# Interface chemistry of a minibinder against SulA

The site on SulA, the SOS cell division inhibitor of Saccharophagus degradans, poses a mixed chemical problem. An exposed strand edge offers backbone hydrogen bonds, a neighboring helix presents nonpolar side chains, and charged groups border both. A 73-residue minibinder has to accommodate all of these in one pose. None of these binders has been made or assayed; all structures and binding effects are computed.

Target sequence: MAAQLSLLAALPETKPSNAGITEIILSEFGDDQSAILLPMLAHLTNKCNDRWLTWIAPTGISKTLLQEYGFNLSRLRLIHPSKTIGKTGALLWDALANGCSHTVVCTAHDLTDQDCRQLESAAIQGNTRGLLLRNRQAQ

Starting binder sequence: MKKLKVKIIDFDGNIEEEEIDEEYLSEEEFRKLVKKYLLKGLEIIDAAREKGRPEVPIEIDGRVITRIRRSPN

The predicted pose of the binder on its target:
């Protein structure tokens, strides 16, 4: 039937299994959350040469530290939000949606379920893994 | 000598465990261990489908170091 062919043609998309929003909750470490994540993030910067790992509002890092952990600096993009326009949330949405990054990392505070749904949609649109870092104990 | 236990529990309740001899746990070895299980946790979460809000706790020495979970849709 022609209607079935139309529906089938709409379904053949492969959605990368990693697109979407994943929360990483650092609950057992005190002040040193960046050390636990750095080896993994460095690995991710070395995994894909076609797109960026974008890290929004990073804290406690330096070029020397990133090199020490083996980051591919040519595939790492650090974005420091401006206070002028307002919200890290808008930057995060744009970074997730624009398709330029395989991974976007951001510290998340006070996100509602609606915020998370919007970010999930953005991540799917951009084919992006969004990593939201949360710190229940230290902050 | 205390052995460190690293444990991942997926959303089906399956447990992956590894024991590490504590006398071999340098800072570099700890970093590698955490990296390994963070990446594994991401794989488990990426494979999750429609099982509510799956969570993968990563425990070292009986303490939860981090939790990886899917945000609500």
């Amino acid at each position: 039937m022609a209607a079935q062919l139309s529906l089938l043609a709409a379904l053949p998309e492969t959605k990368p299994s990693n697109a979407g929003i994943t929360e990483i909750i650092l609950s057992e470490f005190g002040d040193d959350q960046s050390a636990i994540l750095l080896p993994m993030l460095a690995h991710l910067t070395n995994k894909c040469n076609d797109r960026w790992l974008t890290w929004i509002a990073p804290t406690g890092i330096s070029k020397t530290l990133l090199q020490e952990y083996g980051f591919n600096l040519s595939r790492l993009r650090l974005i420091h939000p401006s206070k002028t326009i307002g919200k890290t949330g808008a930057l995060l949405w744009d970074a997730l949606a624009n398709g330029c990054s395989h991974t976007v990392v951001c510290t998340a505070h006070d996100l509602t379920d609606q915020d998370c749904r919007q970010l999930e949609s953005a991540a799917i649109q951009g084919n992006t893994r969004g990593l939201l870092l949360r710190n229940r104990q230290a902050q | 000598m205390k052995k460190l236990k690293v444990k991942i529990i997926d959303f089906d309740g399956n447990i992956e465990e590894e024991e590490i001899d504590e006398e071999y746990l340098s800072e570099e070895e700890f970093r590698k261990l955490v990296k390994k299980y963070l990446l594994k946790g991401l794989e488990i979460i990426d494979a999750a489908r429609e099982k509510g809000r799956p969570e993968v706790p990563i425990e070292i020495d009986g303490r939860v170091i981090t939790r990886i979970r899917r945000s609500p849709n």

The starting design lays its first helix against target I36, P39, M40 and H43, and pairs its fourth strand and the adjoining loop with target residues I21 to S27. Mutations always refer to the binder, and each trial is built on the running best.

## Trial 1. F11P/E50D

With F11P/E50D in the binder, predicted affinity rises. Neither loop position holds a lasting contact with the target, before or after. Elsewhere, binder R49 gains a hydrogen bond to the target S17 backbone and binder P72 meets target D113, while binder R53 loses its salt bridge to target E23. The benefit may be indirect, through loop conformation. Both mutations are carried forward.

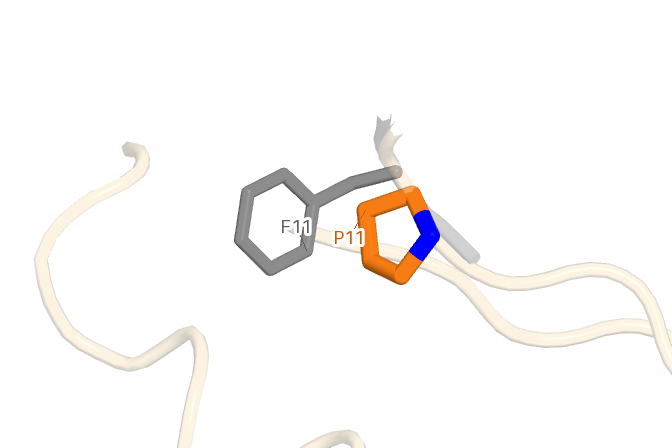
F11P, with no target residue near enough to draw; close-ups show old side chains in gray, new ones in orange and target residues in blue. The close-ups each come from a single predicted structure, whose polar contacts are dashed; the description keeps to bonds found in a majority of the models.

## Trial 2. V34M/D61N

The V34M/D61N variant is predicted to bind much more strongly than the running best. Helix position 34 rests against target I36 with either side chain, and loop position 61 stays off the interface. Binder F30 now reaches target A35, and binder R31 reaches target E68. The longer, flexible methionine may seat the helix better, although its effect cannot be separated from that of D61N. Both are kept.

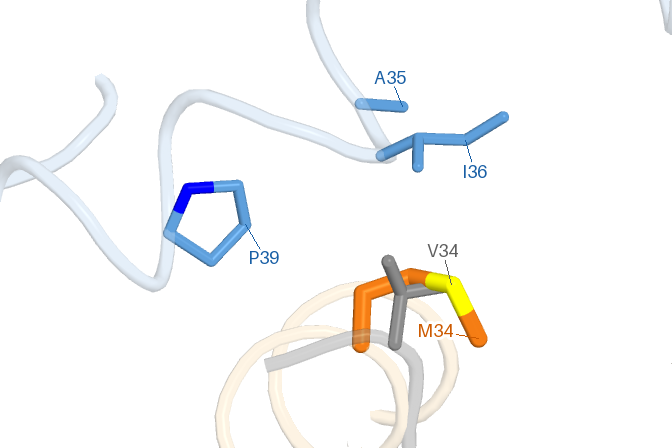
V34M beside target A35, I36 and P39.

## Trial 3. M34Y/R69D

Given M34Y/R69D, the variant is expected to fall far short of the running best. No reliable bound arrangement emerges. In the parent, binder R69 pairs its backbone with target E23, forms a salt bridge to that residue and lies against target I25. Aspartate would plausibly repel E23, and a rigid tyrosine may also fit poorly against target I36.

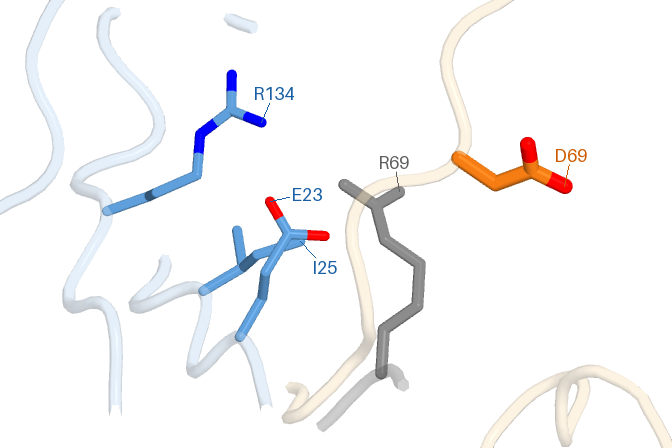
R69D laid onto the earlier design's pose, with target E23, I25 and R134.

## Trial 4. L42V/R69N

Introducing L42V/R69N lowers predicted affinity sharply, and the binder's placement is again uncertain. Asparagine cannot form the salt bridge to target E23, while valine has less reach than the leucine that touches target M40 and R129. Either shortfall could be responsible.

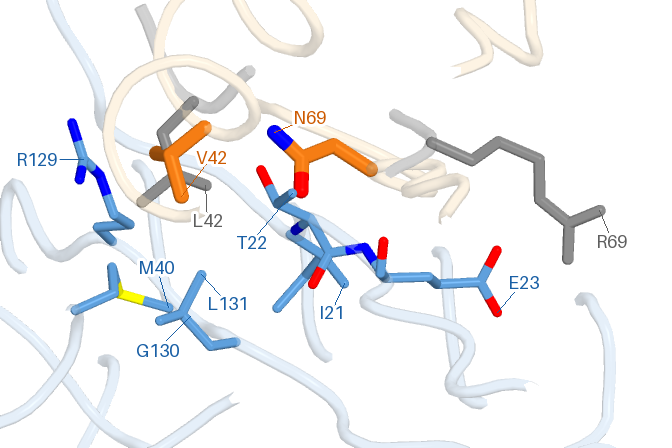
R69N and L42V laid onto the earlier design's pose, with target E23, M40, R129 and their neighbors.

## Trial 5. L42K/V64I

For L42K/V64I, computed binding is much weaker than for the running best, and no dependable pose is found. Binder V64 only grazes target S27, and isoleucine is a conservative replacement. Lysine at 42 is the likelier culprit, since it would bring a positive charge against nonpolar target M40 and positively charged R129.

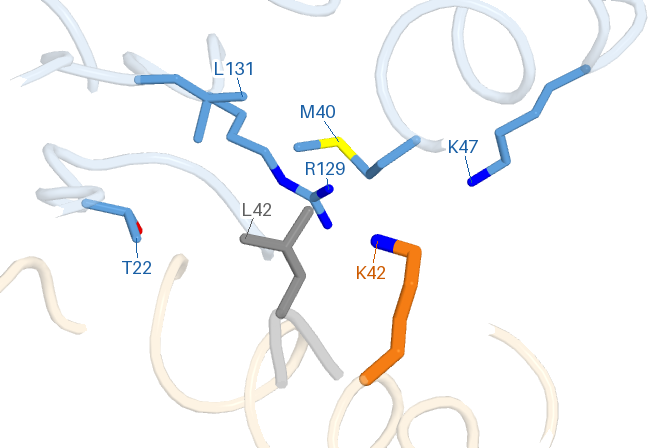
L42K laid onto the earlier design's pose, with target T22, M40, K47, R129 and L131.

## Trial 6. K3V/D21P

The K3V/D21P variant is expected to roughly equal the running best. These positions lie in the binder's first and second strands and make no persistent target contact in either form, consistent with the neutral result. The pair is not retained.

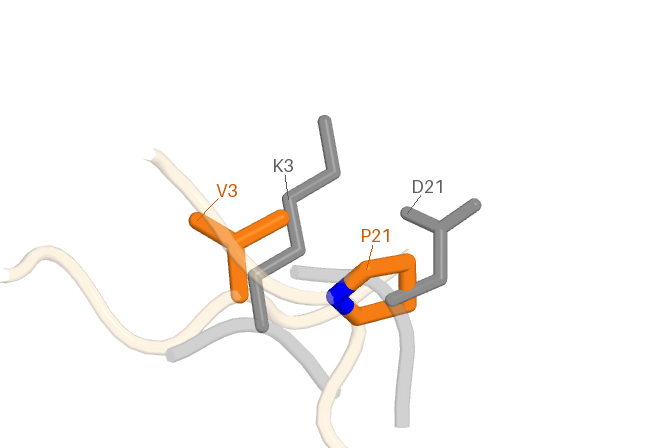
K3V and D21P, with no target residue near enough to draw.

## Trial 7. R69K/R70E

When R69K/R70E enters the binder, predicted affinity drops steeply. The pose shifts, K69 loses hold of the target, and the backbone pairing between binder I65 and target S27 disappears. At position 70, a salt bridge with target E120 gives way to adjacent negative charges. That repulsion may displace the strand, so lysine at 69 cannot be judged on its own. The running best stands.

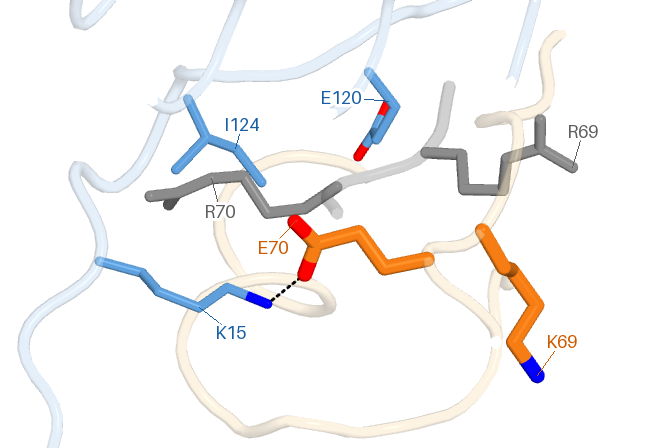
R69K and R70E, with the old binder laid onto the new pose, near target K15, E120 and I124.

## Trial 8. R31S/R49H

The R31S/R49H variant binds about as strongly as the running best in the model. Binder S31 still touches target P39 but gives up arginine's contact with target Y69 and its salt bridge to E68. Binder H49 lacks the hydrogen bonds to the target S17 and A19 backbone. These peripheral interactions appear dispensable, perhaps because water competes well for them. Neither mutation is adopted.

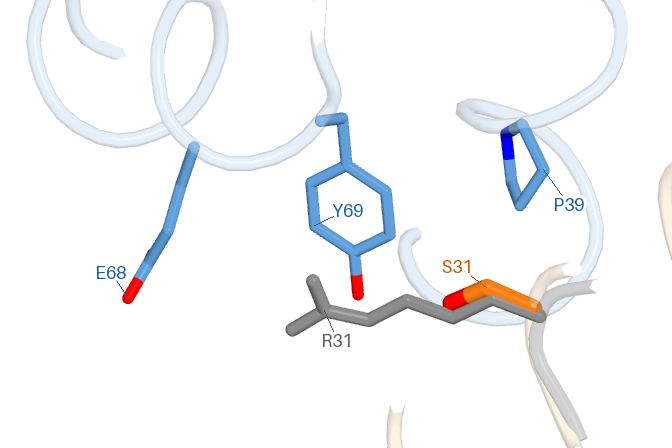
R31S near target P39, E68 and Y69.

## Trial 9. F30Y/T66Q

Given F30Y/T66Q, the variant is expected to trail the running best by a wide margin. Binder Y30 loses phenylalanine's contact with target A35, and binder R31 leaves target E68. Position 66 only brushes target I24, I25, L26 and I36 with either side chain. The contact changes are modest for so large a loss; glutamine may support the pairing strand less well than β-branched threonine.

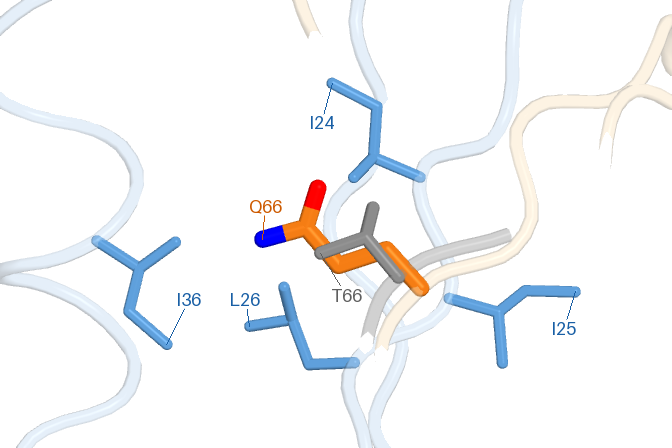
T66Q beside target I24, I25, L26 and I36.

## Trial 10. R49E/R69Q

With R49E/R69Q, predicted affinity falls. Binder Q69 preserves the backbone pairing and the contact with target I25, but a neutral hydrogen bond replaces the salt bridge to target E23. Binder E49 disengages from the target, and binder R70 loses its bridge to target E120. Because trial 8 tolerates losing the R49 contacts, the missing charge at 69 is a plausible cause, though the new acid at 49 may contribute. The pair is discarded.

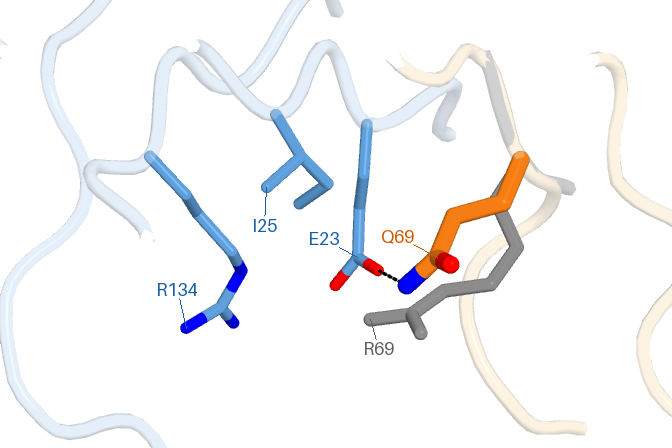
R69Q near target E23, I25 and R134.

## Trial 11. L42F/R69A

The L42F/R69A variant is predicted to bind far less strongly than the running best. The model cannot place it with confidence. Alanine removes the side chain that covers target I25 and pairs with E23, while phenylalanine may crowd the space beside target M40. Their shares of the loss are unresolved.

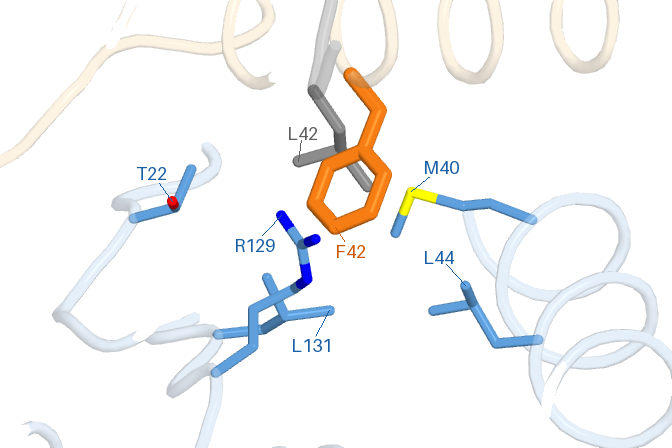
L42F with target T22, M40, L44, R129 and L131.

## Trial 12. R31Y/M34V

Given R31Y/M34V, the variant is expected to fall short of the running best. Binder Y31 touches target I36 in place of P39, E68 and Y69. Binder V34 still meets I36, but binder F30 leaves target A35, reversing a gain from trial 2. This fits a role for methionine in seating the helix, although tyrosine could also disturb it.

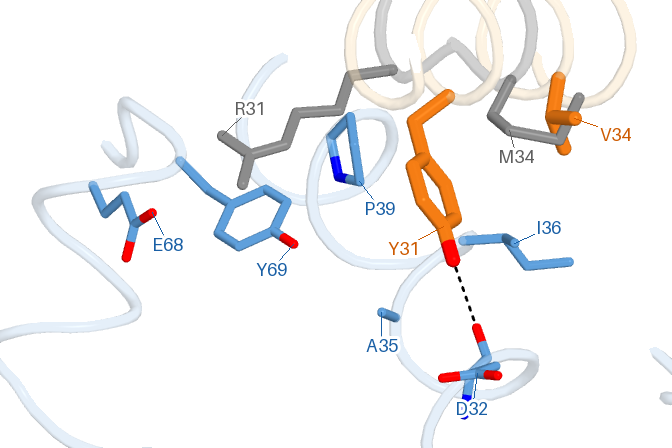
R31Y and M34V with target D32, A35, I36, P39, E68 and Y69.

## Trial 13. R49S/I65V

Putting R49S/I65V into the binder reduces predicted affinity. Binder S49 makes no lasting target contact. Binder V65 retains the backbone pairing with target S27 and still meets F29, but touches E28 instead of I36. Isoleucine's extra carbon may help link the strand to the target helix, and a new salt bridge from binder R63 to target E28 does not offset the losses. Neither mutation is kept.

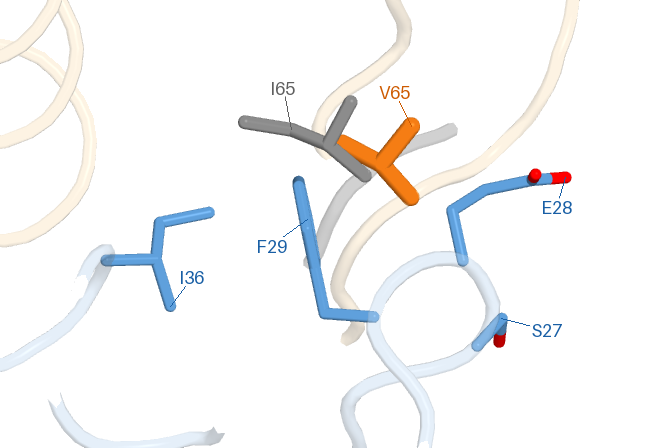
I65V among target S27, E28, F29 and I36.

## Trial 14. K35Y/R67S

For K35Y/R67S, modelled binding is much weaker than for the running best. Binder Y35 keeps lysine's contacts with target P39 and H43, adds M40 and hydrogen-bonds to H43. Binder S67 remains paired with target I25 and gains a hydrogen bond to target R136. Binder F30 and R31 do part from target A35 and E68, respectively, but the contacts do not explain a loss this large. The pair is dropped.

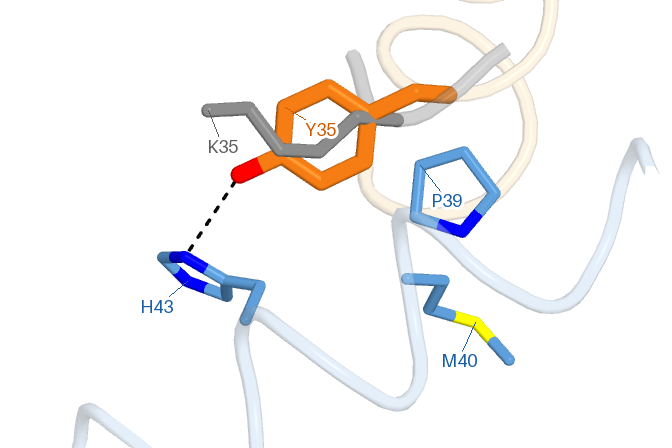
K35Y beside target P39, M40 and H43.

## Trial 15. I45V/P57V

Given I45V/P57V, the variant is expected to surpass the running best. Helix position 45 only skims target T22 with either residue, and position 57 in the third strand stays clear of the target. Binder R69 loses some packing against target E23, so contacts do not account for the gain. Valine generally suits a strand better than proline and may steady the fold. Both mutations are carried forward.

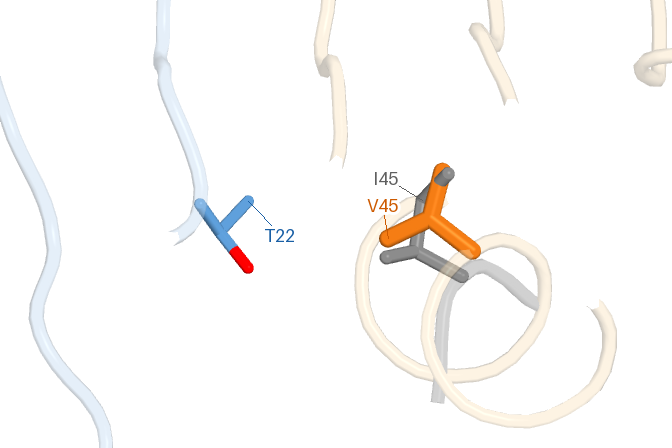
I45V near target T22.

## Trial 16. T66Q/R67K

With T66Q/R67K in the binder, predicted affinity falls sharply. Binder position 66 trades target L26 for I36, which binder I65 no longer touches. Binder K67 keeps the pairing with target I25 and remains near positively charged R136, but no longer lies against it. T66Q also accompanies the large loss in trial 9, which casts suspicion on glutamine without isolating it. The running best is unchanged.

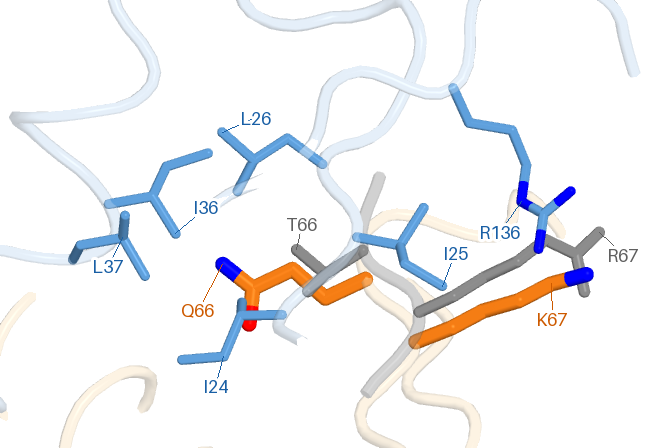
R67K and T66Q with target I24, I25, L26, I36, L37 and R136.

## Trial 17. R31Y/T66Y

The R31Y/T66Y variant is predicted to bind less strongly than the running best. Binder Y31 gives up target E68 and Y69 for A35 and I36, and binder Y66 adds I36 to its contact with target L26. Meanwhile, binder L38 and I65 lose I36, and binder F30 loses target A35. The rings may simply displace existing packing, and neither is retained.

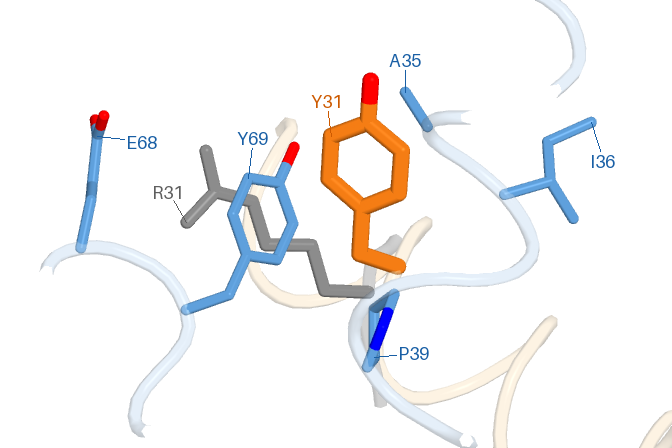
R31Y with target A35, I36, P39, E68 and Y69.

## The resulting design

The best design overall comes from trial 15 and carries F11P/V34M/I45V/E50D/P57V/D61N. It is predicted to bind far more strongly than the starting design, with a confidently modelled interface.

Final binder sequence: MKKLKVKIIDPDGNIEEEEIDEEYLSEEEFRKLMKKYLLKGLEIVDAARDKGRPEVVIEINGRVITRIRRSPN

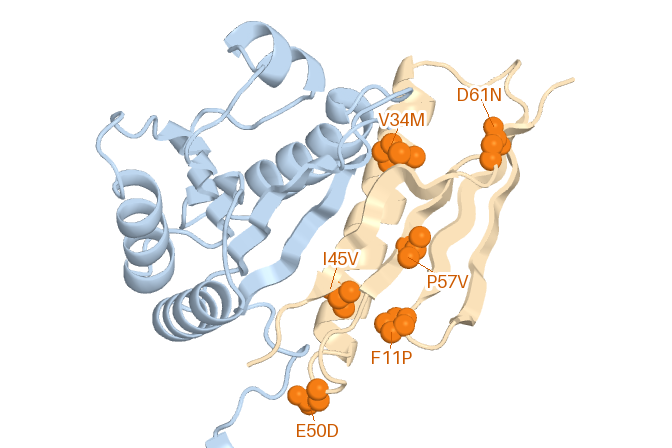
The final complex, with the target in pale blue, the binder in pale orange and side chains that differ from the start as orange spheres.

## What the predictions favor

Every trial changes two positions, so preferences for single residues are inferences. The predictions favor a binder whose positions 65, 67, 69 and 71 pair backbones with target S27, I25, E23 and I21. Along that strand they favor isoleucine at 65, threonine at 66 and arginine at 67, with arginines at 69 and 70 facing the acidic target residues E23 and E120. Every variant lacking R69 fares worse, with the long, hydrogen-bonding glutamine losing least.

On the binder helix, they favor nonpolar F30, M34, L38, L39 and L42 over target A35, I36, L37 and M40, with K35 lying along target P39 and H43. The side-chain contacts of binder R31 and R49 appear less important, and changes away from the interface can help.

The models argue against acids at binder positions 69 and 70, glutamine at 66, and shorter, charged or aromatic replacements for L42. Every variant that adds a tyrosine at the interface is also predicted to bind more weakly, even where the ring gains contacts.